Redesigning a minibinder against Ecm29

The starting design was a 74-residue minibinder that laid two helices against its target, the proteasome component Ecm29 N-terminal domain-containing protein from Plectus sambesii. The structures and binding effects described here, however believable, were computed rather than measured.

The target sequence, possibly one domain of the protein: MSSSLTLDAEQVERNFLRLASAETPKQLEAFVLKNLVNCIDLASNANENVKTQGVELLTHLNKRLKGNEDVQLPVEQILANFQNYSSGSLSSNFAMIYIKMGYGRLGMNDQLRLLPKLLESSKGKPRRQQNELFAVSAPVFYELAGRKPVEWPALNLNKDDALRAQVLSFFADILLIPPSGAAEHAGNESTTVPSGMSKEGFDRVRTLSVNKDE

The starting binder: GKTREEILEIMEEINEEAKEVFRQVSEVEKKMEKDPDDKENNKRILELIYELIRLYIRFGKAYKELIEVLREEN

Folding the sequences together gives this model.
């Protein structure tokens, strides 16, 4: 076994021990800010045992993070690596979970600062992940609605035809749903997608029902 | 509070406003194809996307109210 594979196995074990020792929210935050990006990378490790243990570690971490909503995540670093993960990989899927969680926990100024990078990271992603990225940015979009265009971050939507088309499609899927279709969805306890509504539109409407006020 | 019918009327208004915004987006995009560096068209397309953002938020609020009304009817 190569020394590289041995080092990765040792890193996984060390991270389990560090996570177990992180008993307070502050300790959990210090762990996450330092180690989360490396843990996400382990989900793509060539060694199947390291990969499996990495996924187990992330699963435990997800539960801890959901219970500790004040813990900050290293969103900018995750976004940087997210661009390089293979579409559909475990690392890509886990990165998406932590981007959604972490971006939502940022203060508005940091959300505004990172919005261009968040939108840029949607390029080349499956439609579901594109929609999730646009949806998680909803409070930031609401803040922009109250500002003059000169104050908007450099979103490059006027010059990037592909990104603009993706953003416009997101809004079309939601805003052009006939009101009868939206009412049927809202009153239906079933998860069946109503006639005339796209799957993506249905998922976005469900997300809106849990969005916090501005 | 608002009735189910009042909320659905608000959602119809949002839908009609969105249709008009998308019509204007189409017109501006045609102009941008002819002159990609025109600053007025570039500003206008961002303003239209900004309006879609406002409509999206209004829609979310109306939808949340609709869910609440329908739950109370049960």
């Amino acid at each position: 076994m190569s020394s590289s594979l041995t080092l990765d196995a040792e890193q996984v074990e060390r991270n389990f021990l560090r996570l177990a020792s992180a008993e307070t929210p502050k300790q959990l935050e210090a762990f996450v800010l330092k180690n989360l990006v490396n843990c996400i990378d382990l989900a793509s490790n060539a060694n199947e045992n390291v990969k499996t243990q990495g996924v187990e570690l992330l699963t435990h971490l997800n539960k801890r993070l959901k219970g500790n909503e004040d813990v900050q995540l290293p969103v900018e670093q995750i976004l940087a690596n997210f661009q390089n993960y293979s579409s559909g990989s475990l690392s890509s899927n886990f990165a998406m979970i932590y981007i959604k969680m972490g971006y939502g926990r940022l203060g508005m100024n940091d959300q505004l600062r990172l919005l261009p990078k968040l939108l840029e990271s949607s390029k080349g992603k499956p439609r579901r992940q594109q929609n999730e990225l646009f949806a998680v940015s909803a409070p930031v979009f609401y803040e922009l609605a109250g500002r003059k265009p000169v104050e908007w971050p450099a979103l490059n939507l006027n010059k990037d035809d592909a990104l603009r088309a993706q953003v416009l499609s997101f809004f079309a899927d939601i805003l052009l749903i006939p009101p009868s279709g939206a009412a049927e969805h809202a009153g239906n306890e079933s998860t069946t997608v109503p006639s005339g509504m796209s799957k993506e539109g249905f998922d976005r409407v469900r997300t809106l029902s849990v969005n916090k006020d501005e | 509070g608002k009735t189910r019918e009042e909320i659905l009327e608000i959602m119809e208004e949002i839908n009609e406003e969105a249709k008009e915004v998308f019509r204007q987006v189409s017109e501006v995009e045609k102009k941008m194809e002819k002159d990609p560096d025109d600053k007025e068209n570039n500003k206008r397309i961002l303003e239209l996307i900004y309006e879609l953002i406002r409509l999206y938020i209004r829609f979310g609020k109306a939808y949340k109210e609709l869910i609440e009304v329908l739950r109370e009817e049960n």

Below, residues numbered up to 74 belong to the binder, and those above 100 to the target. In the middle of the interface, the binder's Ala18, Phe22, Leu52, Ile53, Leu55, Tyr56 and Phe59 covered a hydrophobic patch that included the target's Phe141, Phe171, Ile174 and Leu175. Around it, Asn15 and Arg54 hydrogen-bonded to target backbone, and Glu29 formed a salt bridge with Arg164. Each mutant was built from the best design so far, the incumbent, and compared with it.

Affinity after putting glutamine in place of Tyr50 and asparagine in place of Leu70 was predicted to stand above that of the starting design. Tyr50 had rested against Ala145 and Trp152. Gln50 kept the Trp152 contact, reached Pro149 and hydrogen-bonded to the backbone of Leu144, Ala145 and Arg147, where a target helix ended. Asn70 added a bond to the Ala186 backbone. Amides suit exposed backbone, so either swap could have helped. Both were carried forward.

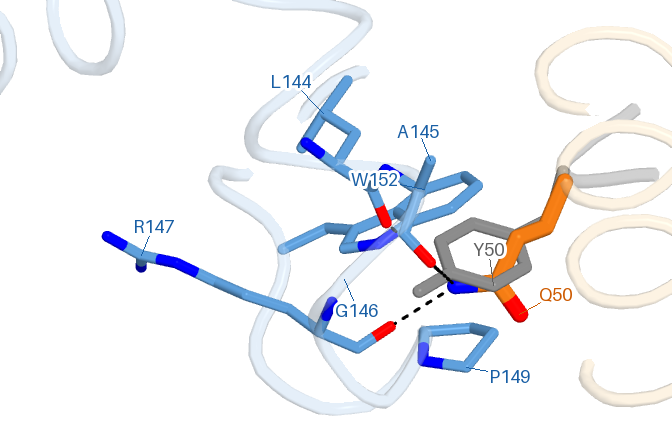
Glutamine (orange) in place of Tyr50 (gray), with the target's Leu144, Ala145, Arg147, Pro149 and Trp152 in blue. Each close-up shows one of several predicted models, with close polar atoms joined by dashes; the discussion ignores those that don't recur across predictions.

With isoleucine in place of Ala18 and arginine in place of Glu29, the design ranked far below the incumbent in predicted binding. Ala18 had sat against Leu175, while Glu29 had paired with Arg164. The mutant could not be placed reliably on the target, so crowding at Leu175 and repulsion between the arginines were only plausible guesses.

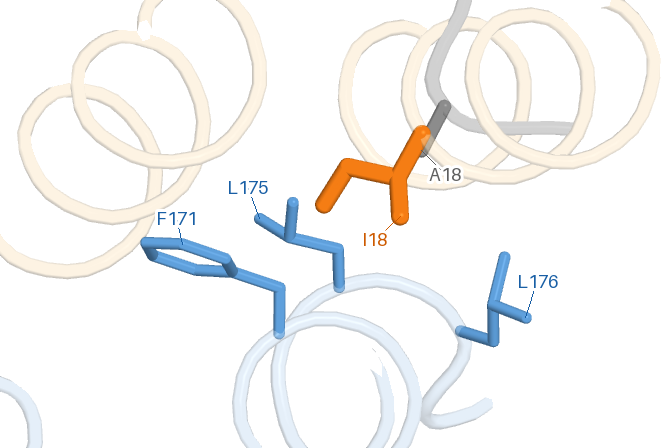
Isoleucine in place of Ala18, overlaid on the earlier design's pose beside Phe171, Leu175 and Leu176.

The mutant with leucine in place of Ala18 and tyrosine in place of Asn42 was expected to bind less tightly than the incumbent. Leu18 extended to Ile174 and Tyr42 to Leu157, but Asn15 lost its bond to the Leu175 backbone, Phe22 left Leu176, and Ile45 left Asn158. The larger side chains seemed to gain contacts at their neighbors' expense.

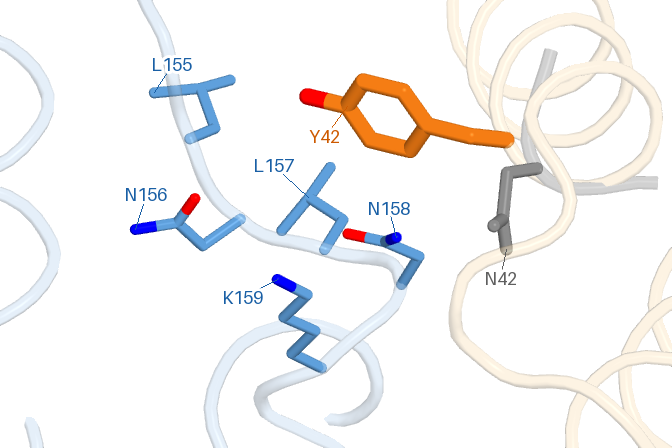
Tyrosine in place of Asn42, with the target's Leu155 through Lys159.

Modelled affinity after putting methionine in place of Ala18 and tryptophan in place of Gln50 fell below the incumbent's. Met18 spread across Phe171, Ile174 and Leu175, and again Asn15 lost its bond to Leu175. Trp50 still bonded to the backbone of Ala145 and Arg147, though no longer to Leu144. Added bulk at either site could have been responsible.

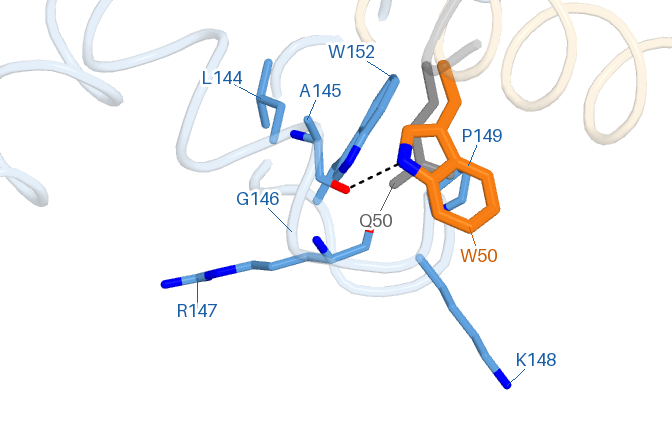
Tryptophan in place of Gln50, with the target's Leu144 through Pro149 and Trp152.

With leucine in place of Ala18 and serine in place of Arg71, the binder was predicted to rank below the incumbent. Position 71 made no lasting contact with the target in either form, which pointed toward the leucine. As before, it reached Ile174 while Asn15 lost its Leu175 bond and Phe22 left Leu176, suggesting that it propped the first helix away from the surface.

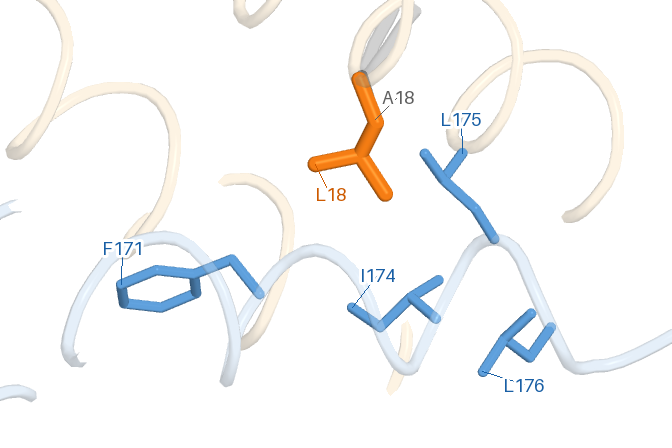
Leucine in place of Ala18, with the target's Phe171, Ile174, Leu175 and Leu176.

The mutant with isoleucine in place of Ala18 and leucine in place of Arg54 was expected to bind far less tightly than the incumbent. Ile18 still touched Leu175, and Leu54 lay against Ala145, but a hydrocarbon side chain could not reproduce arginine's hydrogen bond to that backbone. The binder shifted on the target, and Asn15, Phe22 and Val25 all gave up contacts.

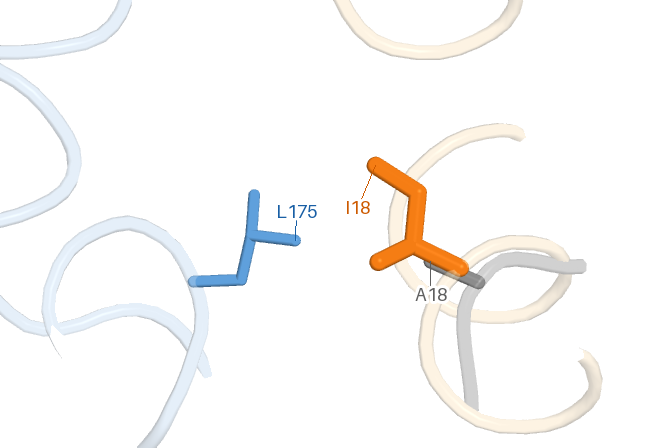
Isoleucine in place of Ala18 beside the target's Leu175, with the old binder overlaid on the new pose.

Computed affinity after putting arginine in place of Ile53 and glutamate in place of Arg54 stood far below the incumbent's. Ile53 had nestled against Phe141 and Phe171. Arg53 found the Ala138 backbone, but it left Phe141 and brought a charge into an oily patch, probably at a cost. Glu54 lost the Ala145 bond and found no stable partner.

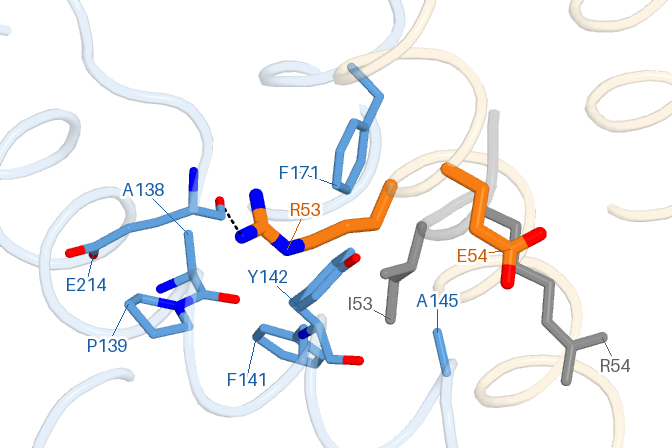
Arginine in place of Ile53 and glutamate in place of Arg54, with Ala138, Phe141, Tyr142, Ala145 and Phe171.

With aspartate in place of Glu12 and isoleucine in place of Ala18, the predicted ranking dropped far below the incumbent's. The shorter acid no longer reached Pro179, and Ile18 lost steady contact with the target. Asn15, Leu55 and Phe59 also lost their holds on Leu175. Isoleucine branches close to the backbone, which may have made it especially awkward in a space that fitted alanine.

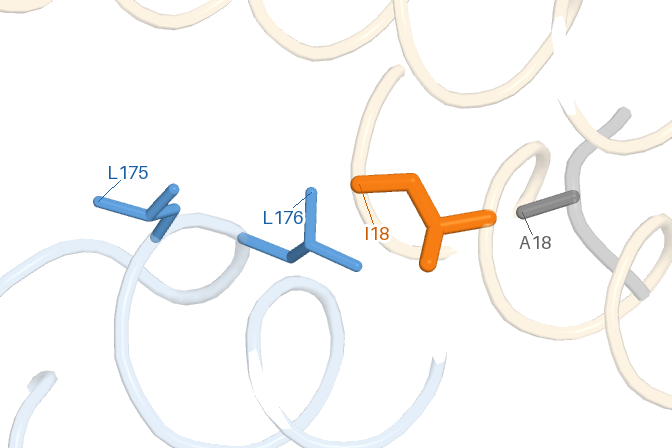
Isoleucine in place of Ala18, with the target's Leu175 and Leu176.

The mutant with tyrosine in place of Asn15 and tryptophan in place of Tyr63 was expected to bind about as tightly as the incumbent. Tyr15 exchanged the Leu175 hydrogen bond for packing along Leu176 through Pro179, perhaps an even trade, since aromatic rings sit well on prolines. Trp63 kept Ala182 and touched Thr207 instead of Ala186. Neither swap was kept.

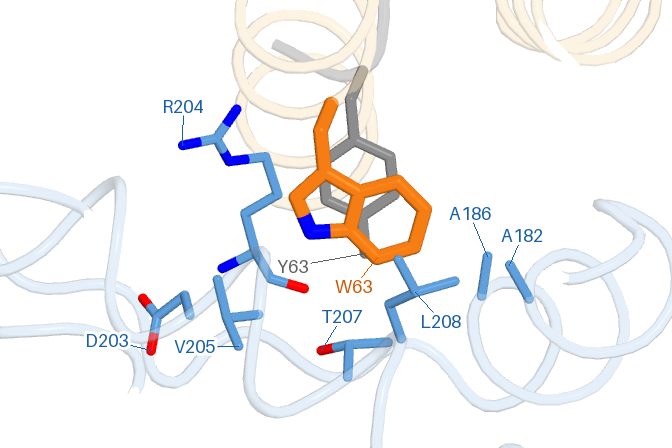
Tryptophan in place of Tyr63, with the target's Ala182, Ala186, Val205 and Thr207.

Predicted affinity after putting tryptophan in place of Gln50 and valine in place of Ile53 stood below the incumbent's. Trp50 lay against a broad surface including Phe141, Trp152 and Leu155, but made none of glutamine's backbone bonds, and Arg54 lost its bond to Ala145. Val53 retained Phe141 and Phe171. The missing hydrogen bonds offered one explanation, though the smaller valine might also have contributed.

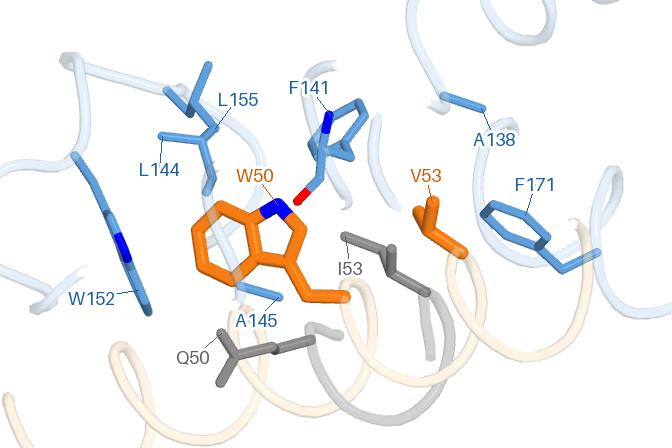
Tryptophan in place of Gln50 and valine in place of Ile53, with Phe141, Ala145, Trp152, Leu155 and Phe171.

With valine in place of both Leu52 and Ile57, the design ranked above the incumbent in modelled binding. The valines kept the same partners, Phe171 and Tyr142 respectively. Elsewhere, Tyr56 gained Tyr142, and Tyr63 reached Leu208 and bonded to the Val205 backbone, while Val25, Leu46 and Gln50 gave up some contact. Trimming may have let the second helix settle differently, though the contacts gave no clear cause. This mutant became the incumbent.

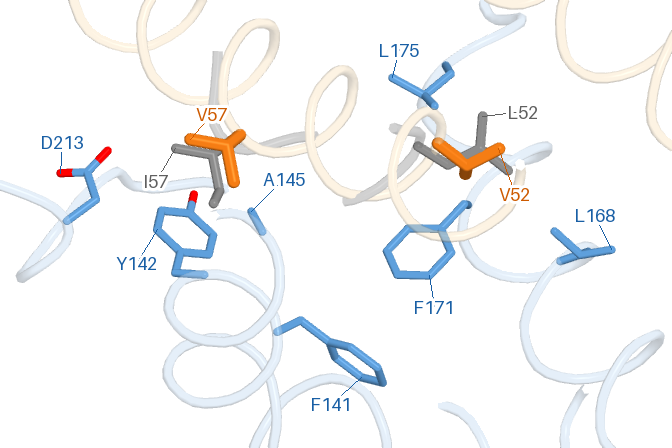
Valines in place of Leu52 and Ile57, with the target's Phe141, Tyr142, Phe171 and Leu175.

The mutant with aspartate in place of Glu12 and glutamate in place of Ile45 was predicted to hold the target less tightly than the new incumbent. Asp12 only grazed Pro179. Glu45 formed a salt bridge with Arg164 but lost isoleucine's contact with Asn158, which Met32 and Asn42 also left. The new charge pair apparently did not make up for the lost packing.

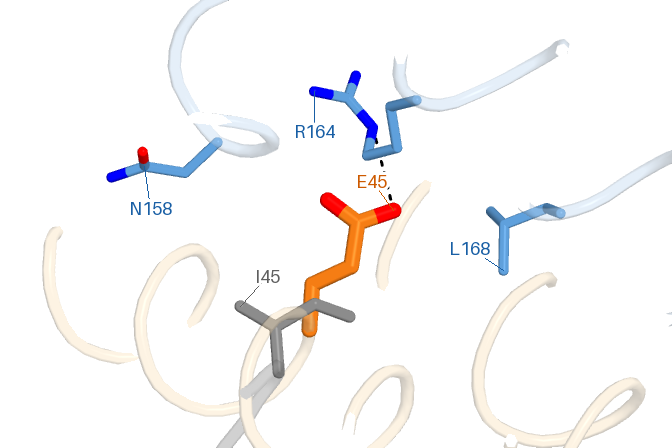
Glutamate in place of Ile45, with the target's Asn158, Arg164 and Leu168.

Affinity after putting valine in place of Glu12 and tyrosine in place of Asn15 was computed to be roughly level with the incumbent's. Val12 preserved the Pro179 contact, and Tyr15 again traded backbone bonds for packing along Leu176 through Pro179. This stretch seemed to accept either kind of partner. The incumbent stayed.

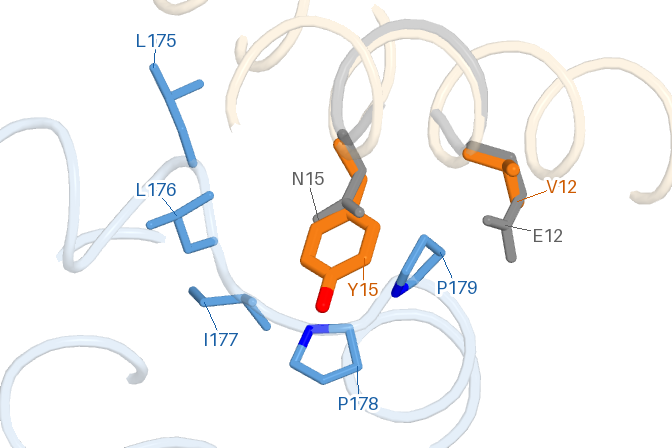
Tyrosine in place of Asn15 and valine in place of Glu12, with the target's Leu175 through Pro179.

With lysine in place of Asp37 and glutamine in place of Leu66, the binder was predicted to rank alongside the incumbent. Reversing the charge in the binder's loop removed a salt bridge with Lys159, while Gln66 touched Ala183 and Ala186 as leucine had. Either the bridge mattered little or new contacts from Leu8, Met11 and Asn70 offset it. The swaps were dropped.

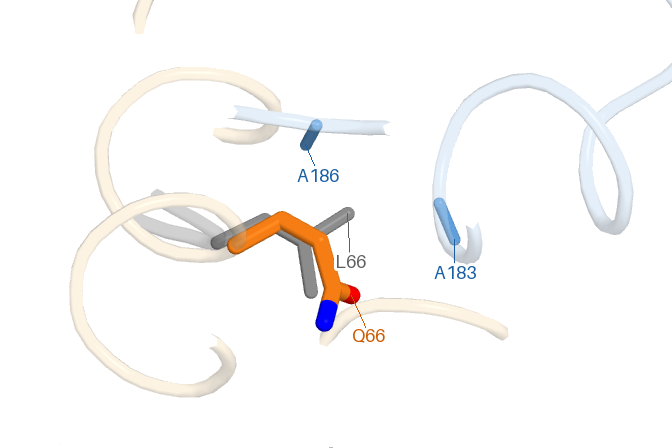
Glutamine in place of Leu66, with the target's Ala183 and Ala186.

The mutant with tyrosine in place of Arg4 and methionine in place of Leu66 was expected to bind about as tightly as the incumbent. Tyr4 rested on Ala183, which arginine had only brushed, and Met66 kept leucine's partners. Meanwhile, Tyr63 lost its Val205 bond and its Leu208 contact. Gains and losses at this edge may have cancelled, and the incumbent remained.

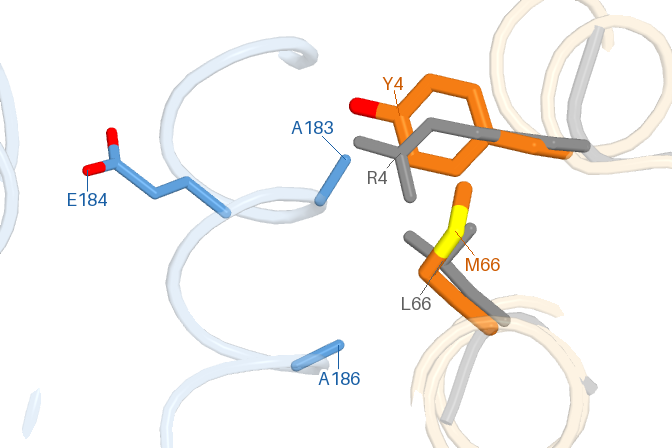
Methionine in place of Leu66 and tyrosine in place of Arg4, with Ala183, Glu184 and Ala186.

Modelled affinity after putting tyrosine in place of both Asn42 and Ile53 stood far below the incumbent's. Tyr42 added Lys159 to its Asn158 contact. Tyr53 reached Val167 but abandoned Ala145 and Trp152, both of which Ile53 touched in the incumbent. Leu46 and Gln50 also came off Pro149, and Ile49 off Trp152. A rigid ring at 53 may have disturbed this cluster, although Tyr42 could have shared the blame.

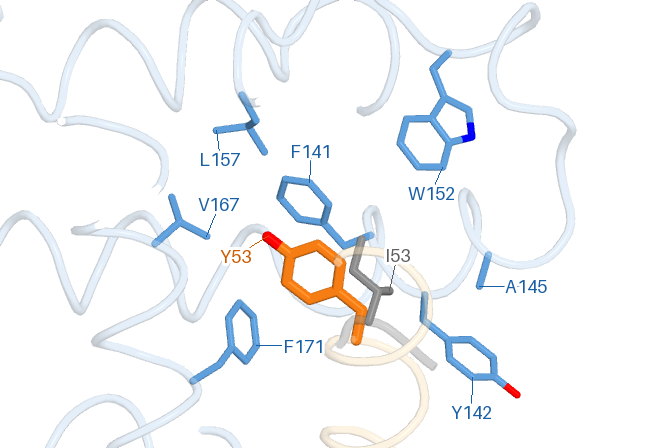
Tyrosine in place of Ile53, with the target's Phe141, Ala145, Trp152, Val167 and Phe171.

With leucine in place of Glu12 and isoleucine in place of Asn15, the design came out about even with the incumbent in predicted binding. The binder shifted, leaving Leu12 skimming Ser209 and Lys212 instead of Pro179. Ile15 leaned on Ile177 without asparagine's hydrogen bonds. New packing by Leu8 and Lys19 may have compensated, but neither swap was retained.

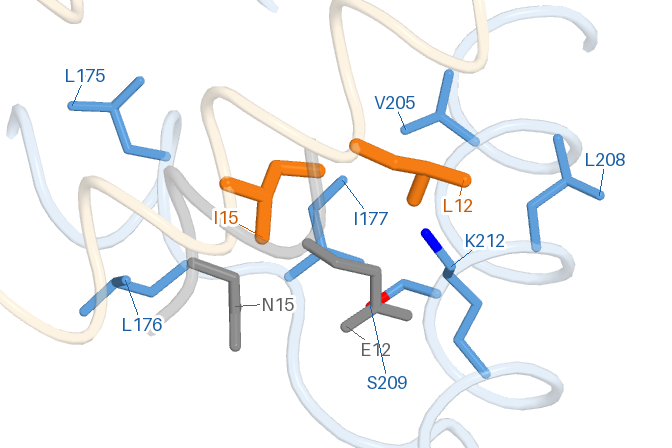
Isoleucine in place of Asn15 and leucine in place of Glu12, with Ile177, Leu208, Ser209 and Lys212.

The mutant with methionine in place of Ile53 and histidine in place of Phe59 was expected to bind more tightly than the incumbent. Met53 kept Phe141, Ala145, Trp152 and Phe171 and added Leu144, plausibly because a flexible, unbranched chain could follow the pocket's shape. His59 held Ile174 and Leu175 but released Leu208. Nearby, Gln50 gained packing against Ala145, and Tyr56 against Ala138 and Phe141. Both swaps were kept, and neither could be credited alone.

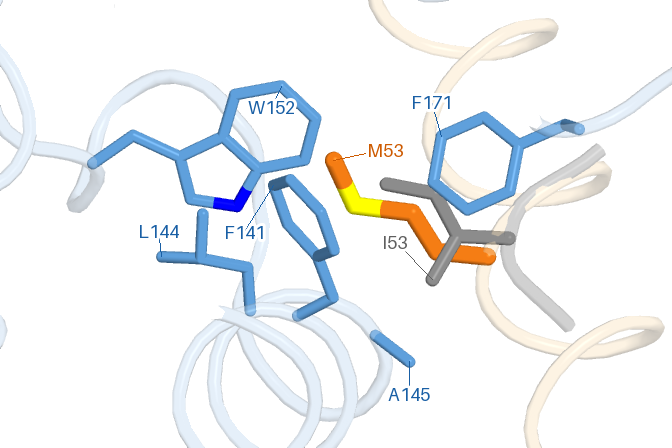
Methionine in place of Ile53, with the target's Phe141, Leu144, Ala145, Trp152 and Phe171.

That mutant was the best overall. Carrying Gln50, Val52, Met53, Val57, His59 and Asn70, it had a confidently modelled interface and ranked far above the start in predicted binding.

The final binder: GKTREEILEIMEEINEEAKEVFRQVSEVEKKMEKDPDDKENNKRILELIQEVMRLYVRHGKAYKELIEVNREEN

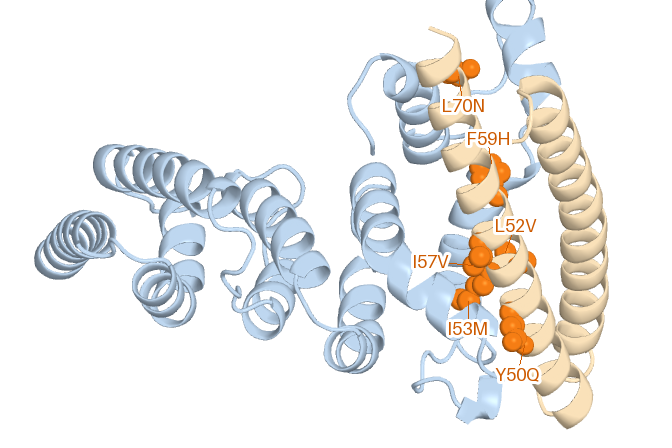
The final complex, with the target pale blue, the binder pale orange and the changed side chains as orange spheres.

For this target, the predictions favored a closely fitted hydrophobic center: aromatic Phe22 and Tyr56 around the target's Phe171, a flexible nonpolar residue at 53, compact valines at 52 and 57, and a small alanine at 18 against Leu175. At the rim, they favored Gln50 and Arg54 as hydrogen-bond donors to the backbone around Ala145, with Glu29 facing Arg164 and the aliphatic Ile45, Leu46 and Ile49 along the Leu157 and Asn158 loop. Position 59 accepted histidine, and positions 4, 15, 37, 63 and 66 appeared tolerant.

Because swaps came in pairs, each preference remained an inference. The most consistent warning was against enlarging Ala18, since every mutant that did so lost predicted affinity, most severely with isoleucine. The predictions also disfavored mutants carrying arginine, tyrosine or valine at 53, tryptophan at 50, tyrosine at 42, aspartate at 12, glutamate at 45, or a replacement for Arg54.